# Minibinder substitutions against deoxyribonuclease NucA/NucB

Our target is deoxyribonuclease NucA/NucB from Bacteroidales, possibly a single domain of it.

Target sequence: MKEVDADTHKVEVTISKSDYPETGQHIEDAIVSGKPDIVTIARDKAKQNRANSLRGIKTRPKLDRDEWPMAMFKEGGTNADIRHISASDNRGAGSAIGNALIDYPNGTKVKVIIKNR

Starting binder: QEKTVTLLSKEENKKLGEEALEIFRAYRAGKIKLSKKELKRTLQIIRNVYPPGSPPTKEIEKDLKELQ

Folding the sequences together gives this model.
Amino acid sequence: MKEVDADTHKVEVTISKSDYPETGQHIEDAIVSGKPDIVTIARDKAKQNRANSLRGIKTRPKLDRDEWPMAMFKEGGTNADIRHISASDNRGAGSAIGNALIDYPNGTKVKVIIKNR
Amino acid sequence: QEKTVTLLSKEENKKLGEEALEIFRAYRAGKIKLSKKELKRTLQIIRNVYPPGSPPTKEIEKDLKELQ
């Protein structure tokens, strides 16, 4: 049996809870519960990952089903942590994360760091 | 080597989307040239900032498909 666990990363993304309080808190909590804080860009898998992670989880008014790891990462999908957070926070953070990583290709390893400020 | 990126604020990210849309429209009108890489980046910013089905995302759908 071969374990491939040598996760190095090329990019650190810092997310401030002052800008994205609900997304930031969700990611921090998910990492504490055992979800990865190093993720791999895989934009080509995002649609399938989202379908897998959100299956059976109902929408709620004015809330989005936030995913950690996000669907744009290889580590997303079936085992992602799901939390209902405000649609404004979720969509703002998702947009900003996507733009922060826009110049990095699929396969890029990303470490996510949550800061209180 | 590692690089550190901090997320833009909601307002800064919205402005980035507006700027990308201006660039795309100038490109579409033939007023500027964009390389394939520049066009792909511009389209992806617009896609990231504007909701699916919104006028900006509908405006770019053909160009997104053609870049493959």
């Amino acid at each position: 049996m071969k374990e491939v666990d040598a996760d190095t990363h090329k990019v650190e993304v810092t997310i401030s809870k002052s800008d994205y309080p609900e997304t930031g808190q969700h990611i921090e909590d998910a990492i504490v519960s055992g979800k990865p804080d190093i993720v791999t860009i895989a934009r080509d898998k995002a649609k399938q990952n989202r379908a897998n992670s959100l299956r059976g989880i109902k929408t709620r008014p004015k809330l989005d089903r936030d995913e950690w790891p996000m669907a744009m990462f290889k580590e997303g999908g079936t085992n992602a942590d799901i939390r209902h957070i405000s649609a404004s926070d979720n969509r703002g953070a998702g947009s900003a994360i996507g733009n922060a990583l826009i110049d990095y290709p699929n396969g890029t390893k990303v470490k996510v760091i949550i800061k209180n400020r | 080597q590692e690089k550190t990126v901090t997320l833009l604020s909601k307002e800064e990210n919205k402005k980035l989307g507006e700027e990308a849309l201006e660039i795309f429209r100038a490109y579409r009108a033939g007023k500027i040239k964009l390389s394939k890489k520049e066009l792909k980046r511009t389209l992806q910013i617009i896609r990231n900032v504007y909701p699916p089905g919104s006028p900006p995302t509908k405006e770019i759908e053909k160009d997104l498909k053609e870049l493959q």

Every structure and outcome we discuss is computed, and none comes from a measurement.

## 1. Position 3

We begin with arginine in place of Lys3, a binder strand residue whose backbone hydrogen-bonds to the target's Lys10 and Glu12. Predicted binding is stronger, and this becomes the best design so far. Arginine keeps the same backbone bonds, so the contacts leave the gain unexplained.

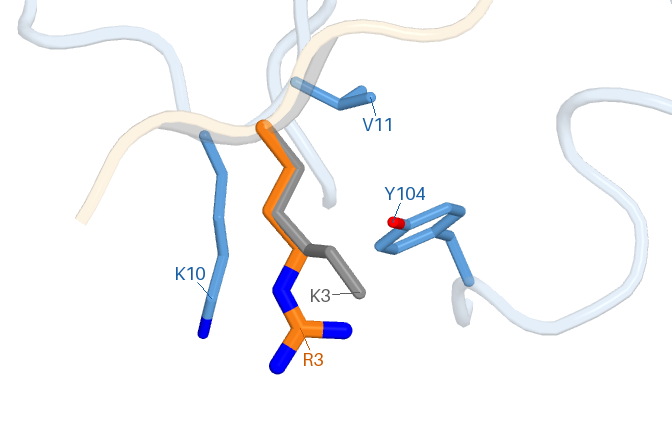
Arginine in place of Lys3 near target Lys10, Val11 and Tyr104, with the old side chain gray, the new one orange and target residues blue. Only one of the repeated predictions is pictured each time, with dashes for its possible hydrogen bonds; the text counts only contacts that most of the models share.

## 2. Position 10

Next comes proline in place of Lys10, early in the binder's first helix. The lysine rests against target Tyr20, bonds to it through the backbone, and hydrogen-bonds to Ser88.

The calculation favors the change, and we carry it forward. Proline gives up those bonds but lies against the target's Asp19 and Tyr20. Its rigid ring may fit this loop while steadying the start of the helix.

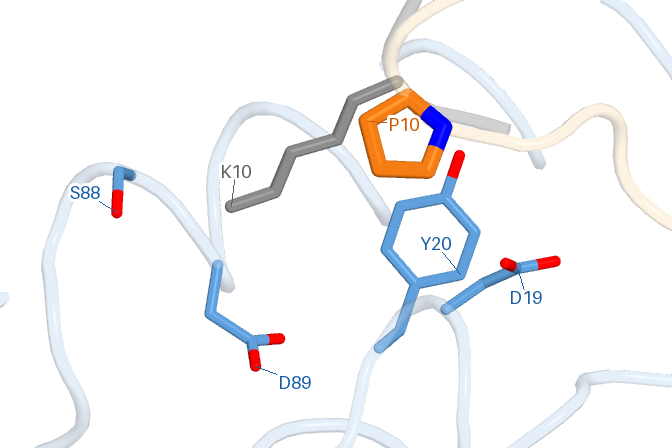
Proline in place of Lys10, with target Asp19, Tyr20, Ser88 and Asp89.

## 3. Position 41

In the binder's second helix, we try leucine in place of Arg41, which leans on target Ile102 and Asp103 and forms a salt bridge with the latter.

The modelled interaction gets weaker, so arginine stays. Leucine still reaches Ile102 but cannot pair with Asp103, which probably accounts for the loss.

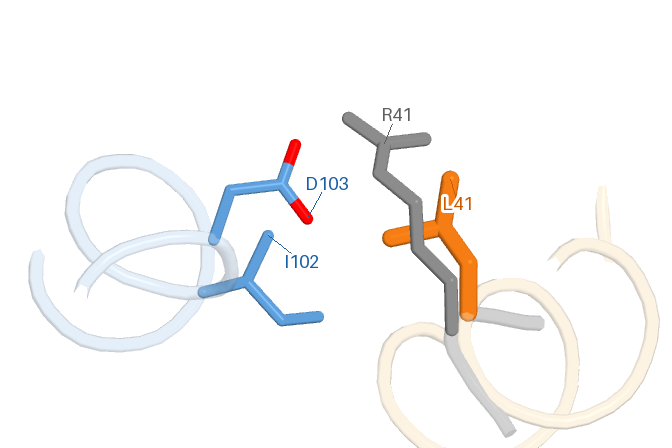
Leucine in place of Arg41, with target Ile102 and Asp103.

## 4. Position 6

Back on the binder's strand, we put glutamate in place of Thr6, which only grazes target Thr14. Predicted binding is essentially unchanged, and we keep threonine. Glutamate makes equally little contact, suggesting that this side chain contributes little.

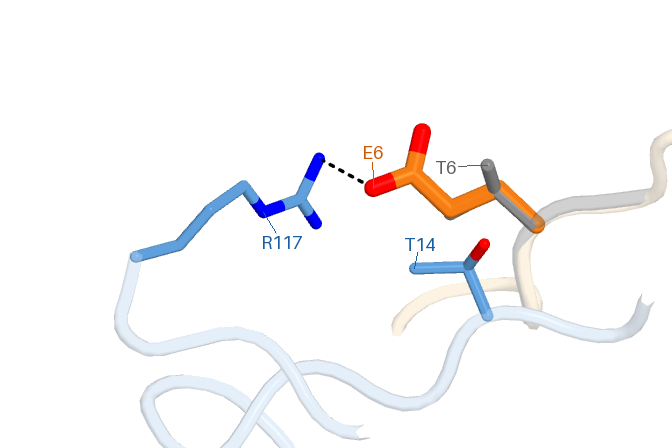
Glutamate in place of Thr6, with target Thr14 and Arg117.

## 5. Positions 10 and 41

This design combines tyrosine in place of Pro10 with tryptophan in place of Arg41. The proline sits against target Asp19 and Tyr20, while the arginine engages Ile102 and Asp103.

The pair is strongly disfavored by the calculation and is dropped. Tyrosine contacts target Tyr20 and Gly92, but tryptophan loses the salt bridge, and binder Leu7 loses its backbone bond to target Thr14. Either bulky ring could be responsible.

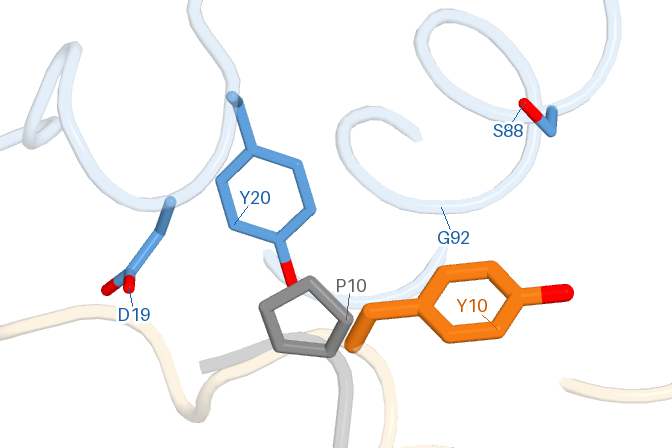
Tyrosine in place of Pro10, with target Asp19, Tyr20, Ser88 and Gly92.

## 6. Position 16

Now consider tyrosine in place of Leu16, which meets target Asn99 from the binder's first helix. The calculation sees little difference, so leucine remains. Tyrosine rests on the same asparagine, apparently finding room but nothing extra to grip.

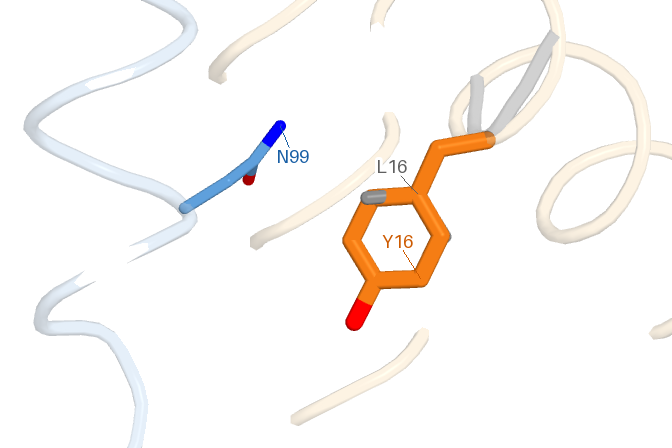
Tyrosine in place of Leu16, with target Asn99.

## 7. Position 6

Here we have serine in place of Thr6, the binder strand residue that brushes target Thr14. The modelled interaction stays about level, and threonine is retained. Serine does hydrogen-bond to Thr14, but such a bond may merely replace one with water.

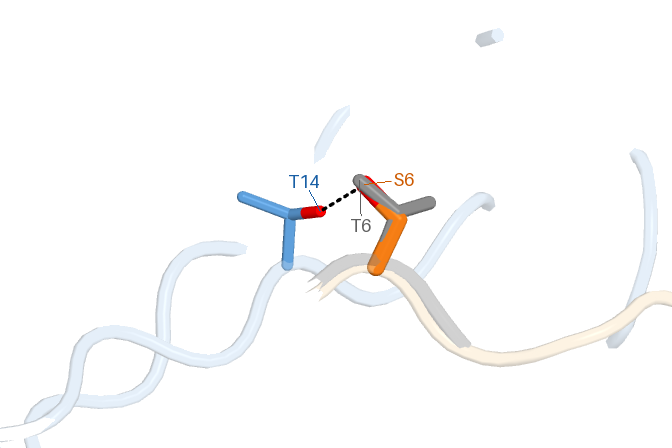
Serine in place of Thr6, with target Thr14.

## 8. Positions 8 and 41

Take tryptophan in place of Leu8 together with lysine in place of Arg41. Leu8, in a binder loop, bonds through its backbone to target Tyr20; Arg41 contacts the target's Ile102 and Asp103.

This design is predicted to bind far more weakly, and we set it aside. The backbone bond and salt bridge both survive, although lysine lies less closely against Asp103. That hardly explains so large a loss, and we cannot separate the substitutions.

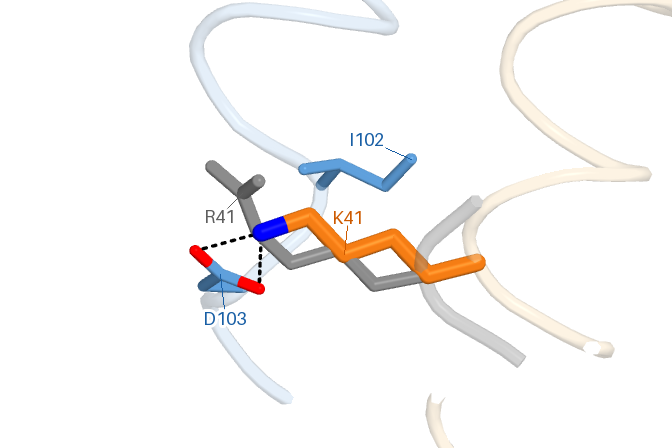
Lysine in place of Arg41, with target Ile102 and Asp103.

## 9. Position 48

We turn to alanine in place of Asn48, in the binder's second helix. The asparagine nestles against target Gly98 and Asn99, hydrogen-bonding to Asn99 and, through a backbone bond, to Ser95.

The substitution is expected to hurt badly, so asparagine stays. The model no longer places the binder reliably, leaving no contacts to read. Plausibly, the amide anchors this helix to the target's.

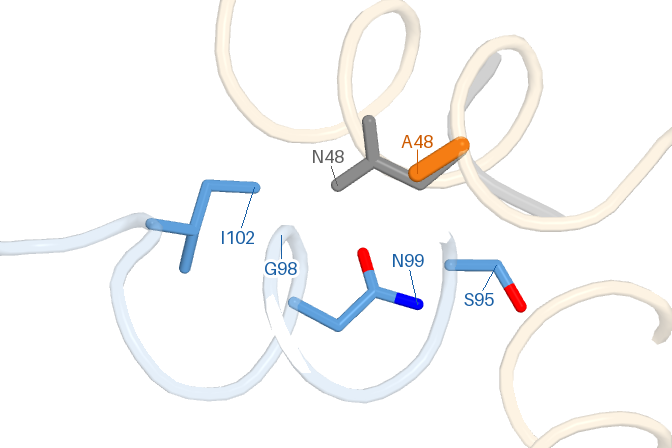
Alanine in place of Asn48, with target Ser95, Gly98, Asn99 and Ile102.

## 10. Positions 13 and 51

Now we pair glycine in place of Asn13 with aspartate in place of Pro51. From the binder's first helix, Asn13 hydrogen-bonds to target Ser95 and Asn99 and touches Ala96. Pro51, in a binder loop, has no lasting target contact.

Predicted binding is much weaker, and neither substitution is kept. No dependable binding arrangement emerges. Glycine removes the amide and may loosen the helix, but the loop change could also contribute.

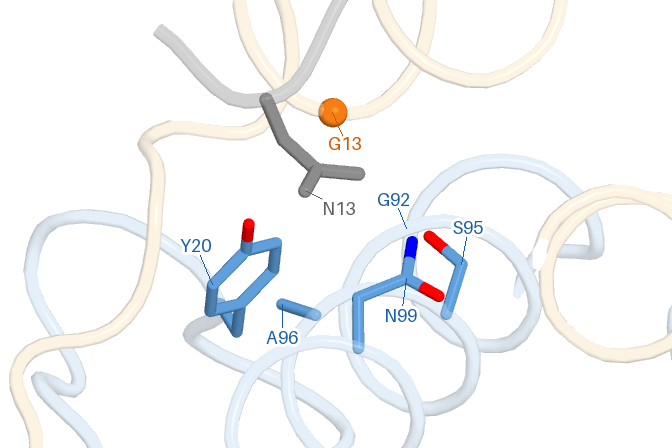
Glycine in place of Asn13, with target Tyr20, Gly92, Ser95, Ala96 and Asn99.

## 11. Positions 3 and 13

This time the binder has lysine in place of Arg3 and valine in place of Asn13. Arg3 pairs through its backbone with target Lys10 and Glu12, and Asn13 bonds to Ser95 and Asn99.

The modelled interaction gets much weaker, so we discard both. Lysine preserves the strand pairing, while valine touches target Ala96 without making hydrogen bonds. Those missing bonds are a likely cause, though this design also undoes our first gain.

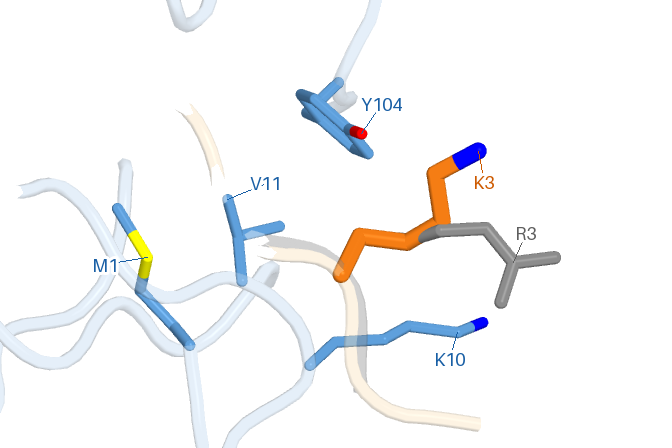
Lysine in place of Arg3, with target Met1, Lys10, Val11 and Tyr104.

## 12. Position 10

What about alanine in place of Pro10, whose ring lies against target Asp19 and Tyr20?

The calculation strongly disfavors it, and proline stays. Alanine scarcely reaches Tyr20, and binder Val5 and Leu7 lose their backbone bonds to target Thr14. The proline may therefore help seat the nearby strand.

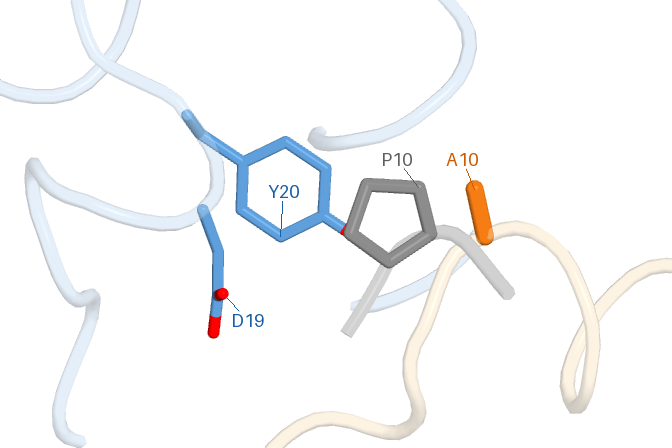
Alanine in place of Pro10, with target Asp19 and Tyr20.

## 13. Position 7

Just past the binder's strand, we try tyrosine in place of Leu7. The leucine tucks among target Val13, Ile15, Tyr20, Ala96 and Ile97, with its backbone bonded to Thr14.

Predicted binding becomes far weaker, so we keep leucine. Tyrosine instead touches Thr14 and hydrogen-bonds to Asp19. The binder shifts, with its Thr4 replacing Arg3 opposite target Lys10 and Glu12. The hydrophobic pocket seems unable to accept this larger, more polar side chain.

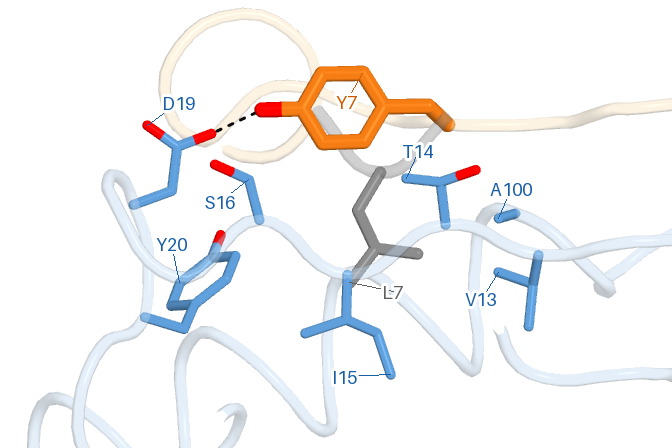
Tyrosine in place of Leu7, with target Val13, Thr14, Ile15, Asp19 and Tyr20.

## 14. Positions 48 and 51

Our next design has isoleucine in place of Asn48 and valine in place of Pro51. Asn48 engages target Ser95, Gly98 and Asn99, whereas Pro51 has no regular partner.

Together they are expected to hurt greatly, and both are dropped. The binder's placement becomes uncertain. Losing the amide would fit the alanine result at position 48, but valine's share is unknown.

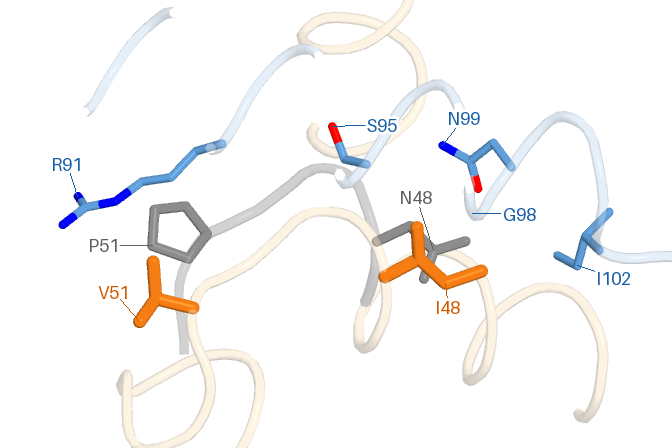
Isoleucine in place of Asn48 and valine in place of Pro51, with target Arg91, Ser95, Gly98, Asn99 and Ile102.

## 15. Positions 2 and 64

Near the binder's ends, we put lysine in place of Glu2 and tryptophan in place of Leu64. Glu2 touches target Lys10 and Glu12, bringing negative charges close together. Leu64, in the third helix, makes no consistent target contact.

This design is predicted to bind more tightly and becomes the best design so far. Lysine now lies against target Asp7 and His9, while tryptophan makes no steady contact. Relief of charge repulsion is plausible, but neither substitution is tested alone.

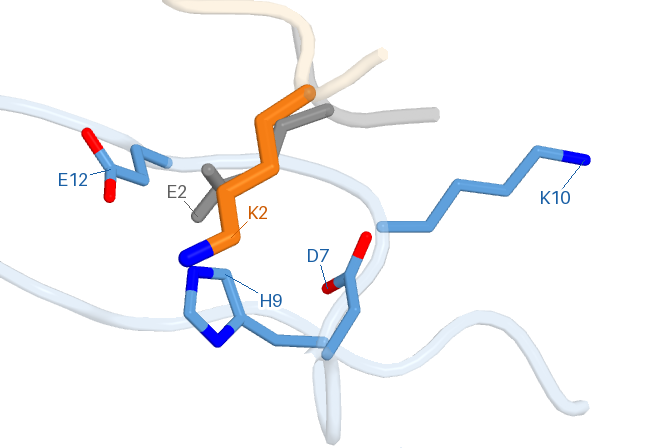
Lysine in place of Glu2, with target Asp7, His9, Lys10 and Glu12.

## 16. Positions 44 and 48

In the binder's second helix, we combine glutamate in place of Gln44 with isoleucine in place of Asn48. Gln44 rests on target Ile102, and Asn48 bonds to Ser95 and Asn99.

Predicted binding is much weaker, and we keep neither. Glutamate still meets Ile102, while isoleucine spreads across target Ser95, Gly98, Asn99 and Ile102 without hydrogen bonds. Nonpolar contact may be a poor substitute here, though glutamate's charge could also matter.

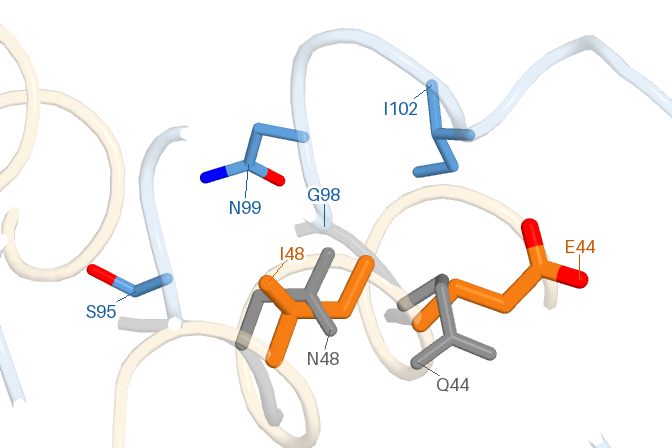
Isoleucine in place of Asn48 and glutamate in place of Gln44, with target Ser95, Gly98, Asn99 and Ile102.

## 17. Position 7

Consider asparagine in place of Leu7, the binder side chain enclosed by target Ile15, Tyr20, Ala96 and Ile97.

The modelled interaction gets far weaker, so leucine remains. Asparagine hydrogen-bonds to the target's Asp19 and Ser16 backbone, but leaves Ile15 and Ile97. Polar bonds apparently cannot repay the lost hydrophobic burial.

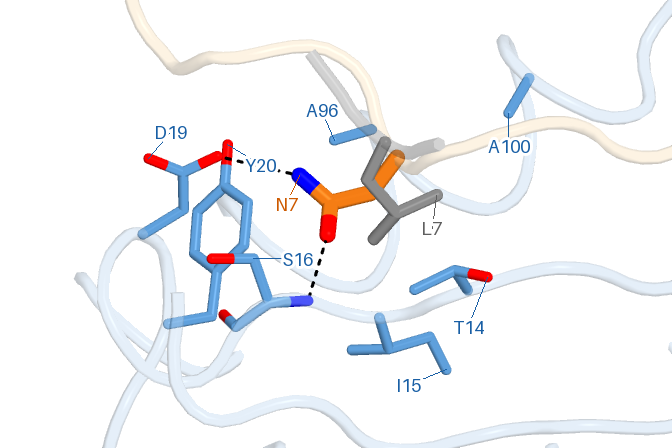
Asparagine in place of Leu7, with target Thr14, Ile15, Ser16, Asp19, Tyr20 and Ala96.

## 18. Position 7

We also try phenylalanine in place of Leu7, which fills that pocket and bonds through its backbone to target Thr14.

It is heavily disfavored by the calculation and is not kept. The ring retains leucine's contacts and also touches target Val13, Thr14 and Ala93. Contacts alone do not explain the loss, though the ring may crowd the pocket.

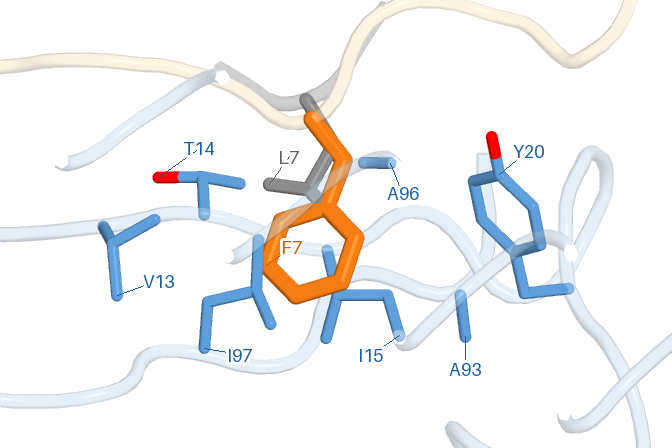
Phenylalanine in place of Leu7, with target Val13, Ile15, Tyr20, Ala93, Ala96 and Ile97.

## 19. Position 13

Here is alanine in place of Asn13, the binder residue that bonds to target Ser95 and Asn99 and touches Ala96.

This is expected to hurt severely, so asparagine stays. Alanine hardly reaches Ser95 or Asn99, and the binder's backbone bonds to target Thr14 disappear. This single substitution suggests that the amide helps hold the wider interface together.

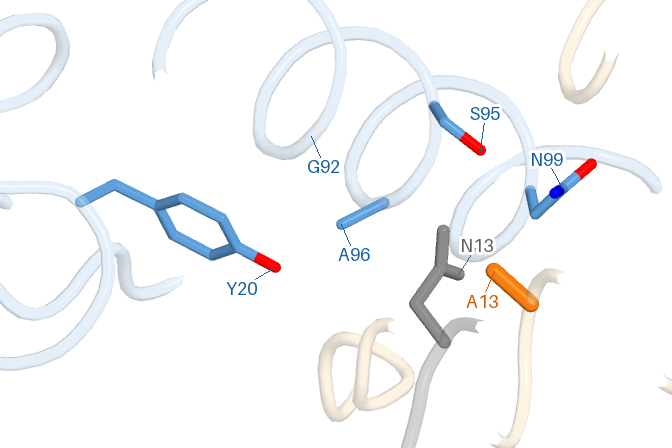
Alanine in place of Asn13, with target Tyr20, Gly92, Ser95, Ala96 and Asn99.

## What this target wants

The best design overall is design 15, with this sequence: QKRTVTLLSPEENKKLGEEALEIFRAYRAGKIKLSKKELKRTLQIIRNVYPPGSPPTKEIEKDWKELQ

It carries Lys2, Arg3, Pro10 and Trp64, has a confidently modelled interface, and is predicted to bind far more tightly than the starting binder.

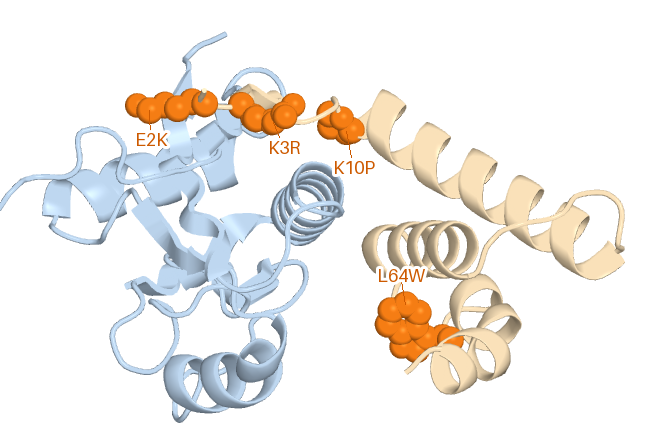
The final complex, with the target pale blue, the binder pale orange and side chains that differ from the start as orange spheres.

The predictions favor a binder whose backbone at positions 3, 5 and 7 pairs with the target's Lys10, Glu12 and Thr14. They favor leucine at binder position 7, in the pocket formed by target Ile15, Tyr20, Ala96 and Ile97, and proline at position 10, against Asp19 and Tyr20. Binder positions 13 and 48 do best with asparagines bonding to target Ser95 and Asn99. Arginine at 41 pairs with target Asp103 and joins binder Gln44 and Ile45 around Ile102.

Arginine is also preferred to lysine at binder position 3. Lysine at 2 is favored only as tested, alongside Trp64, and positions 6 and 16 tolerate the substitutions tried. The calculations argue against aromatic or polar side chains at 7, alanine at 10, removing either asparagine's amide, and losing the positive charge at 41. Extra contacts alone are no assurance of stronger predicted binding.